User: Which surface of the target, Sensor of ECF-type sigma factor, does this 74-residue minibinder cover? These are the two starting sequences.
Target: MNNFVKYIILTLLIVAGAKAYSQPPASFRNSKGNFSPYKKIETARENYIDRQLDLSDDESAKFWPLYRQYSQEINSVRKLKRQNMLNNRSKDQIDKDLLYDQQLVDIKRKYTQEFSKILPQAKVNLVFRSESEFRDELIKIYRERGTPD
Starting binder: MKKITAQELLRIVREEAEKANDPSLTEEDVFYIVDQFYDELSQYPEDQAEEVRGIVRFLLSGMRTDEVAALLAA

Reply: It covers three helical stretches of the target. One runs from Lys40 to Arg51, the next from Asn75 to Leu86, and the last from Phe134 to Arg145. Together they offer a greasy centre, with Ile41, Leu138 and Ile141, and a rim rich in arginine: Arg78, Arg82, Arg135, Arg143 and Arg145. The binder is a bundle of four helices. Helix 2 supplies much of the contact, helix 1 touches Met85 and Leu86, and helices 3 and 4 lie against the last target stretch. The structures are modelled, and every verdict on binding comes from a predicted score for the interface, not from an experiment.

User: Take Y32F/E67I, on binder helices 2 and 4. Is this mutant a worse binder than the parent?

Reply: Yes, it is predicted to bind worse, so the parent stays as it is. In the parent, the binder's Tyr32 packs on target Tyr38, Ile41 and Glu42 and hydrogen-bonds to Glu42; Phe32 loses that bond and touches Tyr38 and Asn75. Glu67 gives up a salt bridge with target Arg145, and Ile67 rests on Leu138 instead. Losing two polar links may explain the drop, but the changes came together, so neither can be blamed alone.

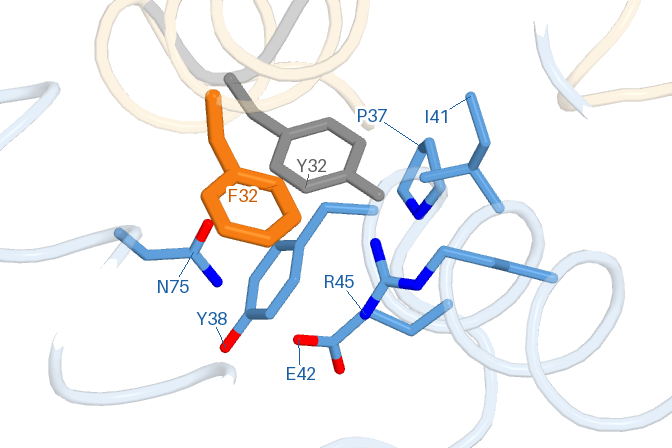
Y32F, with the old side chain in gray, the new one in orange and target residues including Tyr38, Ile41 and Glu42 in blue. Here and below, any dashes link polar atoms that lie close in one sampled model; a bond that most other predictions lack is treated as absent in the text.

User: Is binding impaired by I33A/L71V, on helices 2 and 4?

Reply: Yes, severely, by the prediction, and neither change is kept. Residue 33 hardly meets target Ile41 before or after. Leu71 is different: it packs on the target's Tyr48, Phe134, Glu137 and Ile141, while the shorter Val71 only grazes Ile141. The binder also shifts, and Tyr32 loses its hydrogen bond to Glu42. The contacts point towards lost bulk at 71, though the pair was not separated.

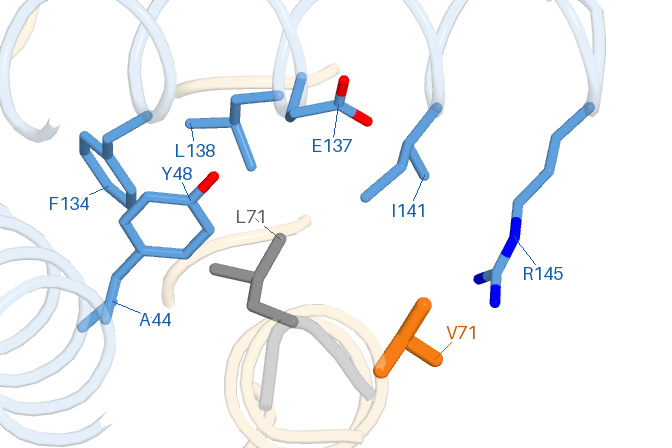
L71V beside target residues Tyr48, Phe134, Glu137 and Ile141.

User: Next, two neighbours on helix 2: Q36A/F37L. Should I expect them to leave binding to the target intact, or change it?

Reply: Change it, much for the worse, according to the model; the parent is unchanged. There, Gln36 hydrogen-bonds to target Asn75 and Arg78, and Phe37 packs on Ile41, Arg135 and Leu138. The mutant gives no reliable pose, so its new contacts can't be read. Alanine cannot make Gln36's side-chain hydrogen bonds, and leucine lacks the aromatic ring; either loss might matter.

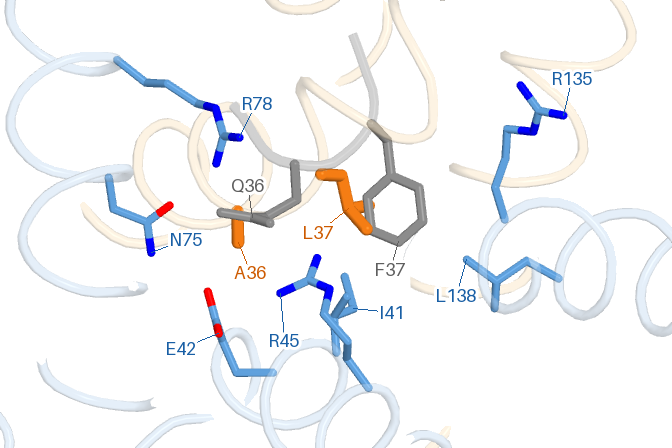
Q36A and F37L near target residues Asn75, Arg78, Arg135 and Leu138.

User: Is the mutant Y32L/I33T, also on helix 2, a worse binder than the parent?

Reply: Yes, far worse in the prediction, and the parent stands. Tyr32 is again the residue with more to lose: it packs on target Tyr38, Ile41 and Glu42 and hydrogen-bonds to Glu42. Leucine can't make that bond. Ile33 has only a marginal contact with Ile41. The mutant's placement is too uncertain to compare contacts, so the split between the two changes stays open.

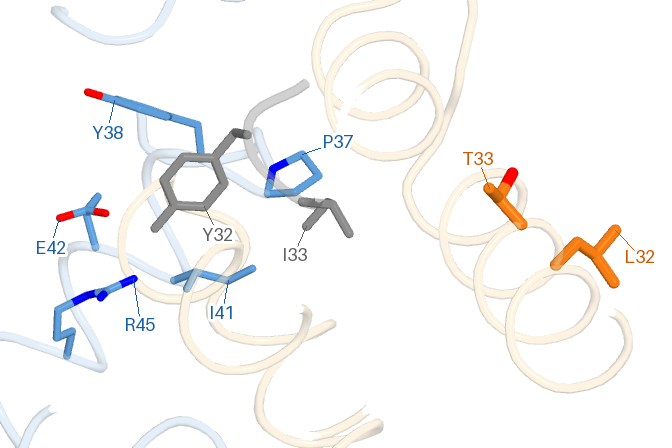
Y32L and I33T, laid onto the earlier design's pose, near target residues Tyr38, Ile41 and Glu42.

User: Is binding impaired by D35W/E67M, on helices 2 and 4?

Reply: Yes, heavily, as modelled, and both changes are dropped. Asp35 packs on target Arg78 and Arg82 and forms a salt bridge with Arg82; Trp35 keeps only packing on Arg82. Glu67 loses its salt bridge with Arg145, and Met67 lands on Pro148. The likely reason is that two acids facing arginines were replaced by uncharged side chains, though the shares can't be told apart.

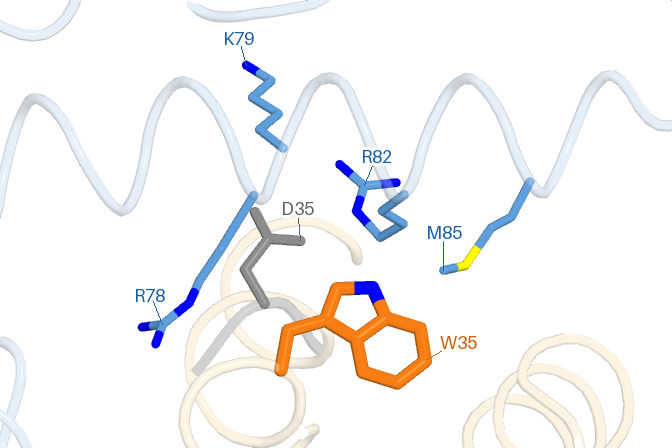
D35W beside target residues Arg78 and Arg82.

User: What about I55M/L71I, on helices 3 and 4? Should I expect binding to stay intact, or change?

Reply: Change, for the worse, by the prediction; the parent carries on unaltered. Met55 packs on target Ile139 and Tyr142 just as Ile55 does. Ile71 keeps Phe134 and Ile141, gains Leu138, and loses Tyr48 and Glu137. Elsewhere, Asp29 loses its contacts with Pro37 and Tyr38, and Leu59 leaves Ile41. A branched side chain may fit less well at 71, but the paired test leaves that unproven.

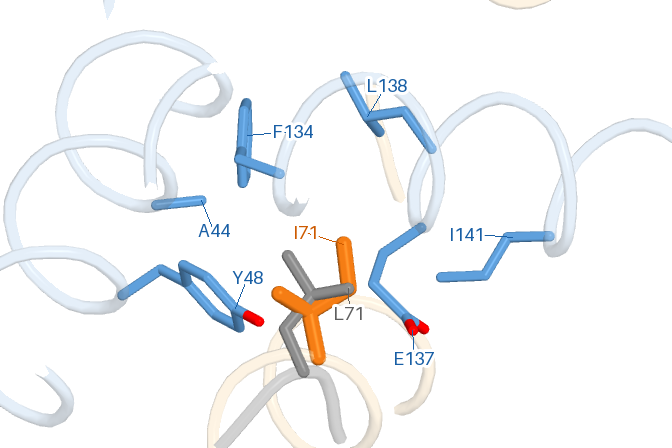
L71I beside target residues Tyr48, Phe134, Leu138 and Ile141.

User: Now a single change on helix 4, V68I. Is this mutant a worse binder than the parent?

Reply: No, it is predicted to bind better, so V68I is carried forward into a new parent. Val68 packs on target Ala44, whereas Ile68 reaches Ile41 and Leu138. The pose shifts with it: the binder's Asp66 gains a salt bridge with Lys40, and Leu72 now packs on Leu138 and Ile141. A slightly larger greasy side chain probably suits this greasy centre.

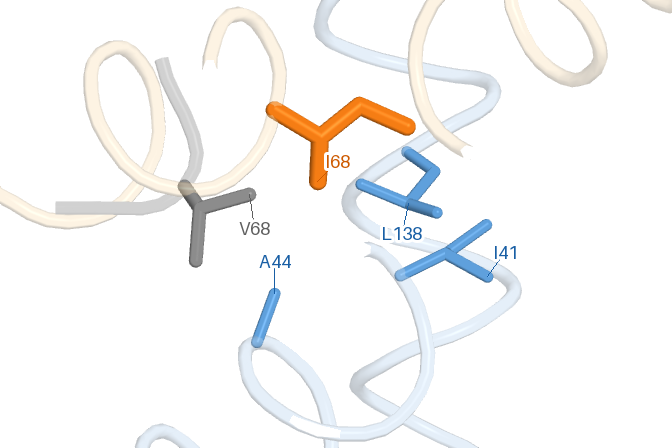
V68I beside target residues Ile41, Ala44 and Leu138.

User: Is binding impaired by F37V, tested alone on helix 2 of that new parent?

Reply: Yes, strongly, in the model, and Phe37 stays. It packs on target Ile41, Arg135 and Leu138, while Val37 just brushes Arg135. Nearby support goes too, as Ile55 loses Ile139 and Phe58 loses Leu138. Valine is probably too small to fill the space. With no other change present, this loss belongs to position 37.

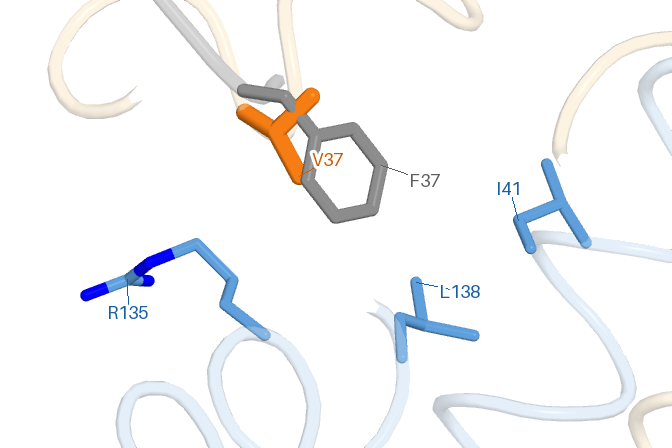
F37V beside target residues Ile41, Arg135 and Leu138.

User: Should I expect L71I/L72E, side by side on helix 4, to leave binding intact, or change it?

Reply: Change it, for the worse, as predicted, so both leucines remain. Ile71 actually touches more of the target than Leu71 did, adding Tyr48, Phe134, Glu137 and Leu138. But Leu72 packs on Phe134, Leu138 and Ile141, and Glu72 swaps them for Ala44 and Asn47, with a hydrogen bond to Asn47. Moving a charge into a greasy spot is a plausible cause, not an isolated one.

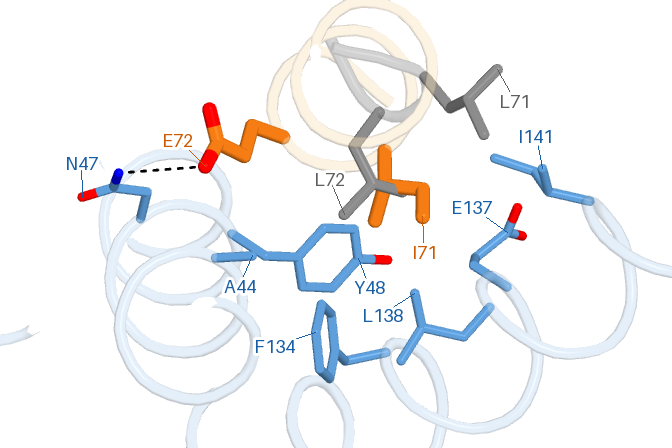
L71I and L72E, with the old binder laid onto the new pose, near target residues Asn47, Phe134, Leu138 and Ile141.

User: Is L59A, a lone change on helix 3, a worse binder than the parent?

Reply: Yes, far worse by the prediction, and Leu59 is retained. It packs on target Leu138; Ala59 has only a faint contact with Ile41. The pose moves, Phe58 loses Leu138, Ile68 loses Ile41, and Asp66 loses its salt bridge with Lys40. Alanine probably leaves a gap that neighbouring residues don't fill.

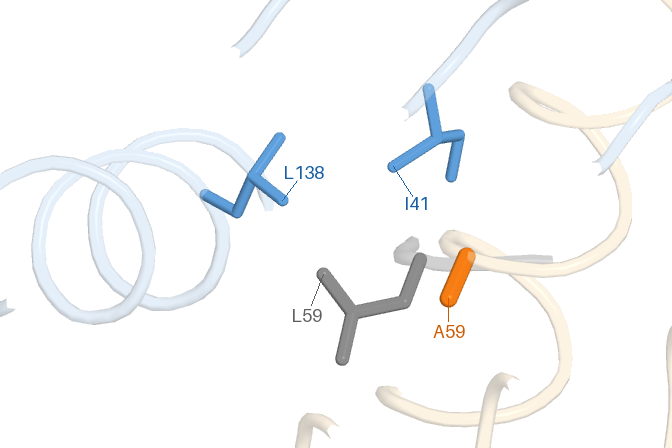
L59A beside target residues Ile41 and Leu138.

User: Is binding impaired by F58L/L72E, on helices 3 and 4?

Reply: Yes, badly, in the prediction; the parent keeps Phe58 and Leu72. Phe58 packs on target Leu138, Tyr142 and Arg145, but Leu58 holds only Tyr142. Glu72 again trades Phe134, Leu138 and Ile141 for polar contacts near Asn47 and Arg51. Less greasy contact is the likely theme, with the blame shared between two untested halves.

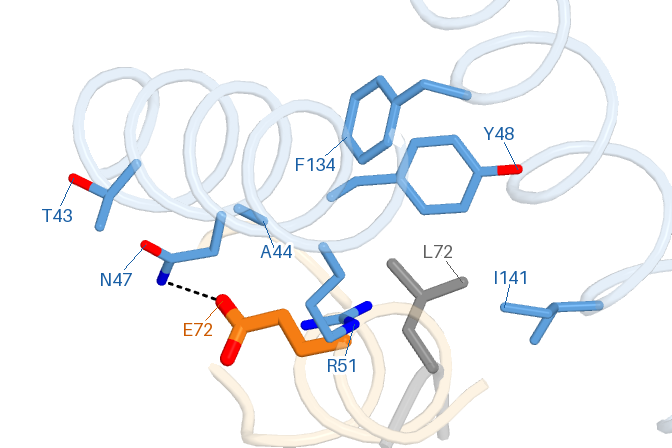
L72E near target residues Ala44, Asn47, Arg51, Phe134 and Ile141.

User: Consider D29S/F31N, both on helix 2. Should I expect them to leave binding intact, or change it?

Reply: Change it, for the better, as modelled, and both become part of the parent. Asp29 gives up a salt bridge with target Lys39, and Ser29 scarcely meets Pro37. Phe31 packs on Arg82; Asn31 still does, and adds a hydrogen bond to it. Glu28 also gains Pro37, and Leu72 gains Tyr48. A polar side chain may suit Arg82 better than a ring, but the credit can't be divided.

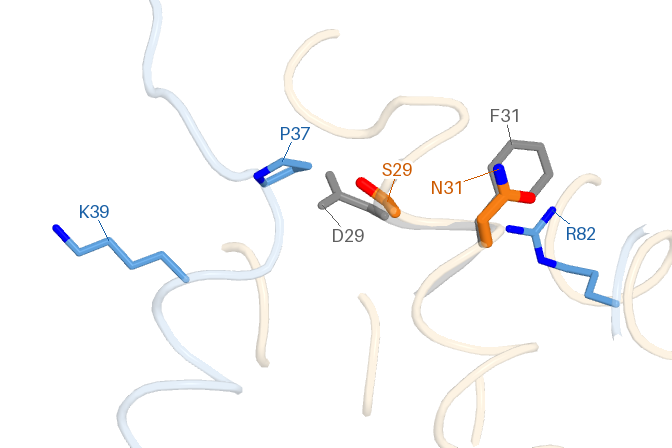
D29S and F31N near target residues Pro37, Lys39 and Arg82.

User: Is E40W, alone on helix 2, a worse binder than the parent?

Reply: Yes, far worse, the model predicts, so Glu40 stays. It packs on target Arg135 and Ile139 and forms a salt bridge with Arg135, despite sitting close to the like-charged Asp136. Trp40 keeps only Ile139. Phe37 also loses Arg135, and Tyr44 its hydrogen bond to Arg143. Losing the negative charge opposite an arginine is the likeliest reason.

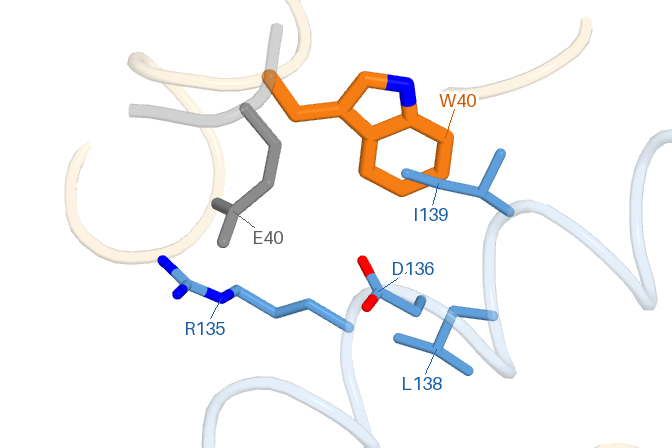
E40W beside target residues Arg135, Asp136 and Ile139.

User: Is binding impaired by E28F/Y32L, on helix 2?

Reply: Yes, greatly, by the prediction, and neither is adopted. In the parent, Glu28 packs on target Pro37, while Tyr32 packs on Tyr38, Ile41 and Glu42 and hydrogen-bonds to Glu42. Leucine can't replace that bond, which may be part of the problem. No dependable pose emerges for the mutant, so the contacts can't settle what Phe28 does.

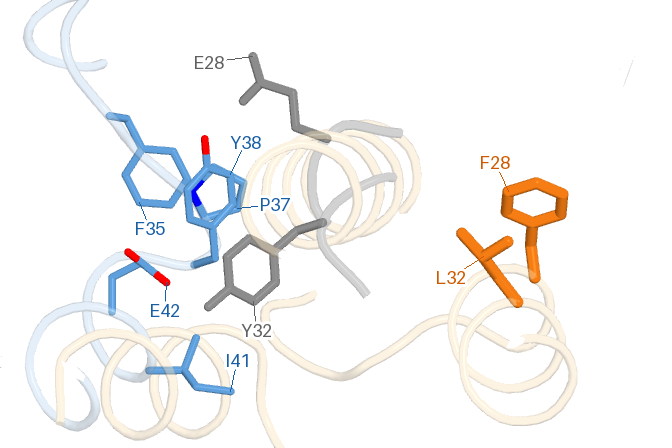
E28F and Y32L, laid onto the earlier design's pose, near target residues Pro37, Tyr38, Ile41 and Glu42.

User: Should I expect Q7N, on helix 1, to leave binding to the target intact, or change it?

Reply: Leave it intact: predicted binding is about the same, and the parent keeps Gln7. Both Gln7 and the shorter Asn7 pack on target Leu86. The two side chains carry the same amide group, so the small difference in length seems to matter little here.

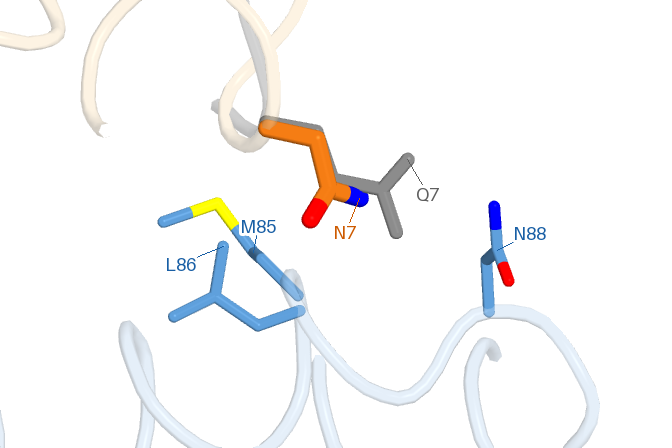
Q7N beside target residues Met85, Leu86 and Asn88.

User: Is G54E, on helix 3, a worse binder than the parent?

Reply: Yes, far worse in the prediction, and Gly54 remains. Gly54 hardly meets target Tyr142, yet Glu54 packs on it and hydrogen-bonds to it, and Glu28 gains contacts with Tyr38. The listed contacts therefore don't explain the fall. One possibility is that a large, charged side chain is poorly tolerated where there was none.

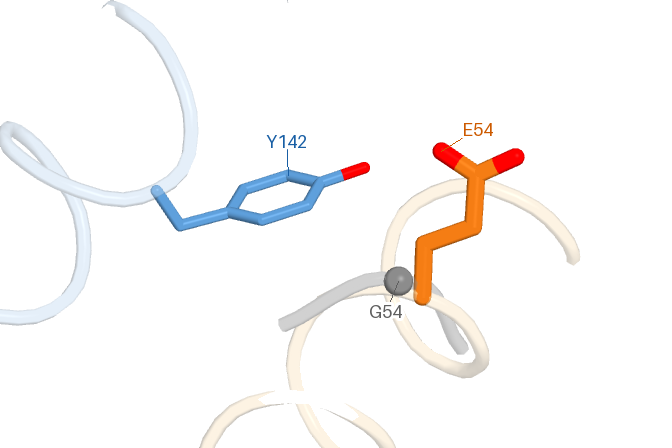
G54E beside target residue Tyr142.

User: Which design is the overall best, then?

Reply: The parent as it now stands, carrying D29S, F31N and V68I. It is predicted to bind far better than the starting design.
Final binder: MKKITAQELLRIVREEAEKANDPSLTEESVNYIVDQFYDELSQYPEDQAEEVRGIVRFLLSGMRTDEIAALLAA

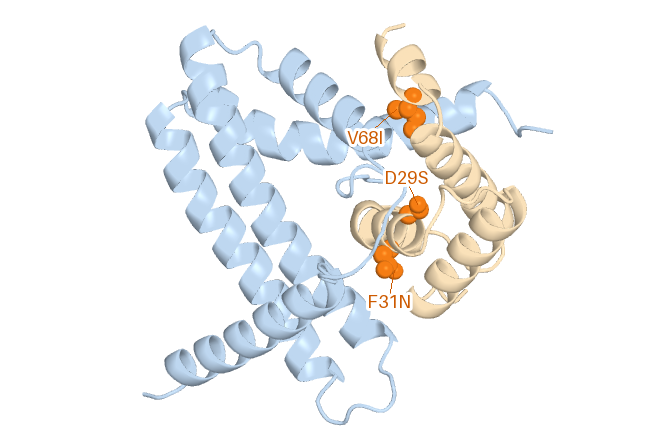
The whole final complex, with the target in pale blue, the binder in pale orange and the side chains that differ from the start as orange spheres.

User: So what does this target want from a binder?

Reply: The predictions favor a well-filled greasy core with acids around it. Against the target's Ile41, Leu138 and Ile141, keep Phe37 and Leu59, whose trimming was costly even alone, and isoleucine at 68, which helped alone. Leucine looks best at 71 and 72, and phenylalanine at 58, though their replacements were tested only in pairs. Avoid shrinking these side chains or putting a charge at 72.

Around the rim, place acids opposite arginines. Glu40 facing Arg135 has the clearest support; Asp35 with Arg82 and Glu67 with Arg145 fit the pattern, but were changed only together with other residues. Tyr32, which both packs and hydrogen-bonds to Glu42, fared poorly in every replacement, always with a partner change. Serine at 29 with asparagine at 31 is favored as a pair. Leave Gly54 bare, since added contact there did not help. Position 7 tolerates a swap between glutamine and asparagine. Above all, more contacts don't guarantee better predicted binding: what matters is which side chain meets which part of the surface.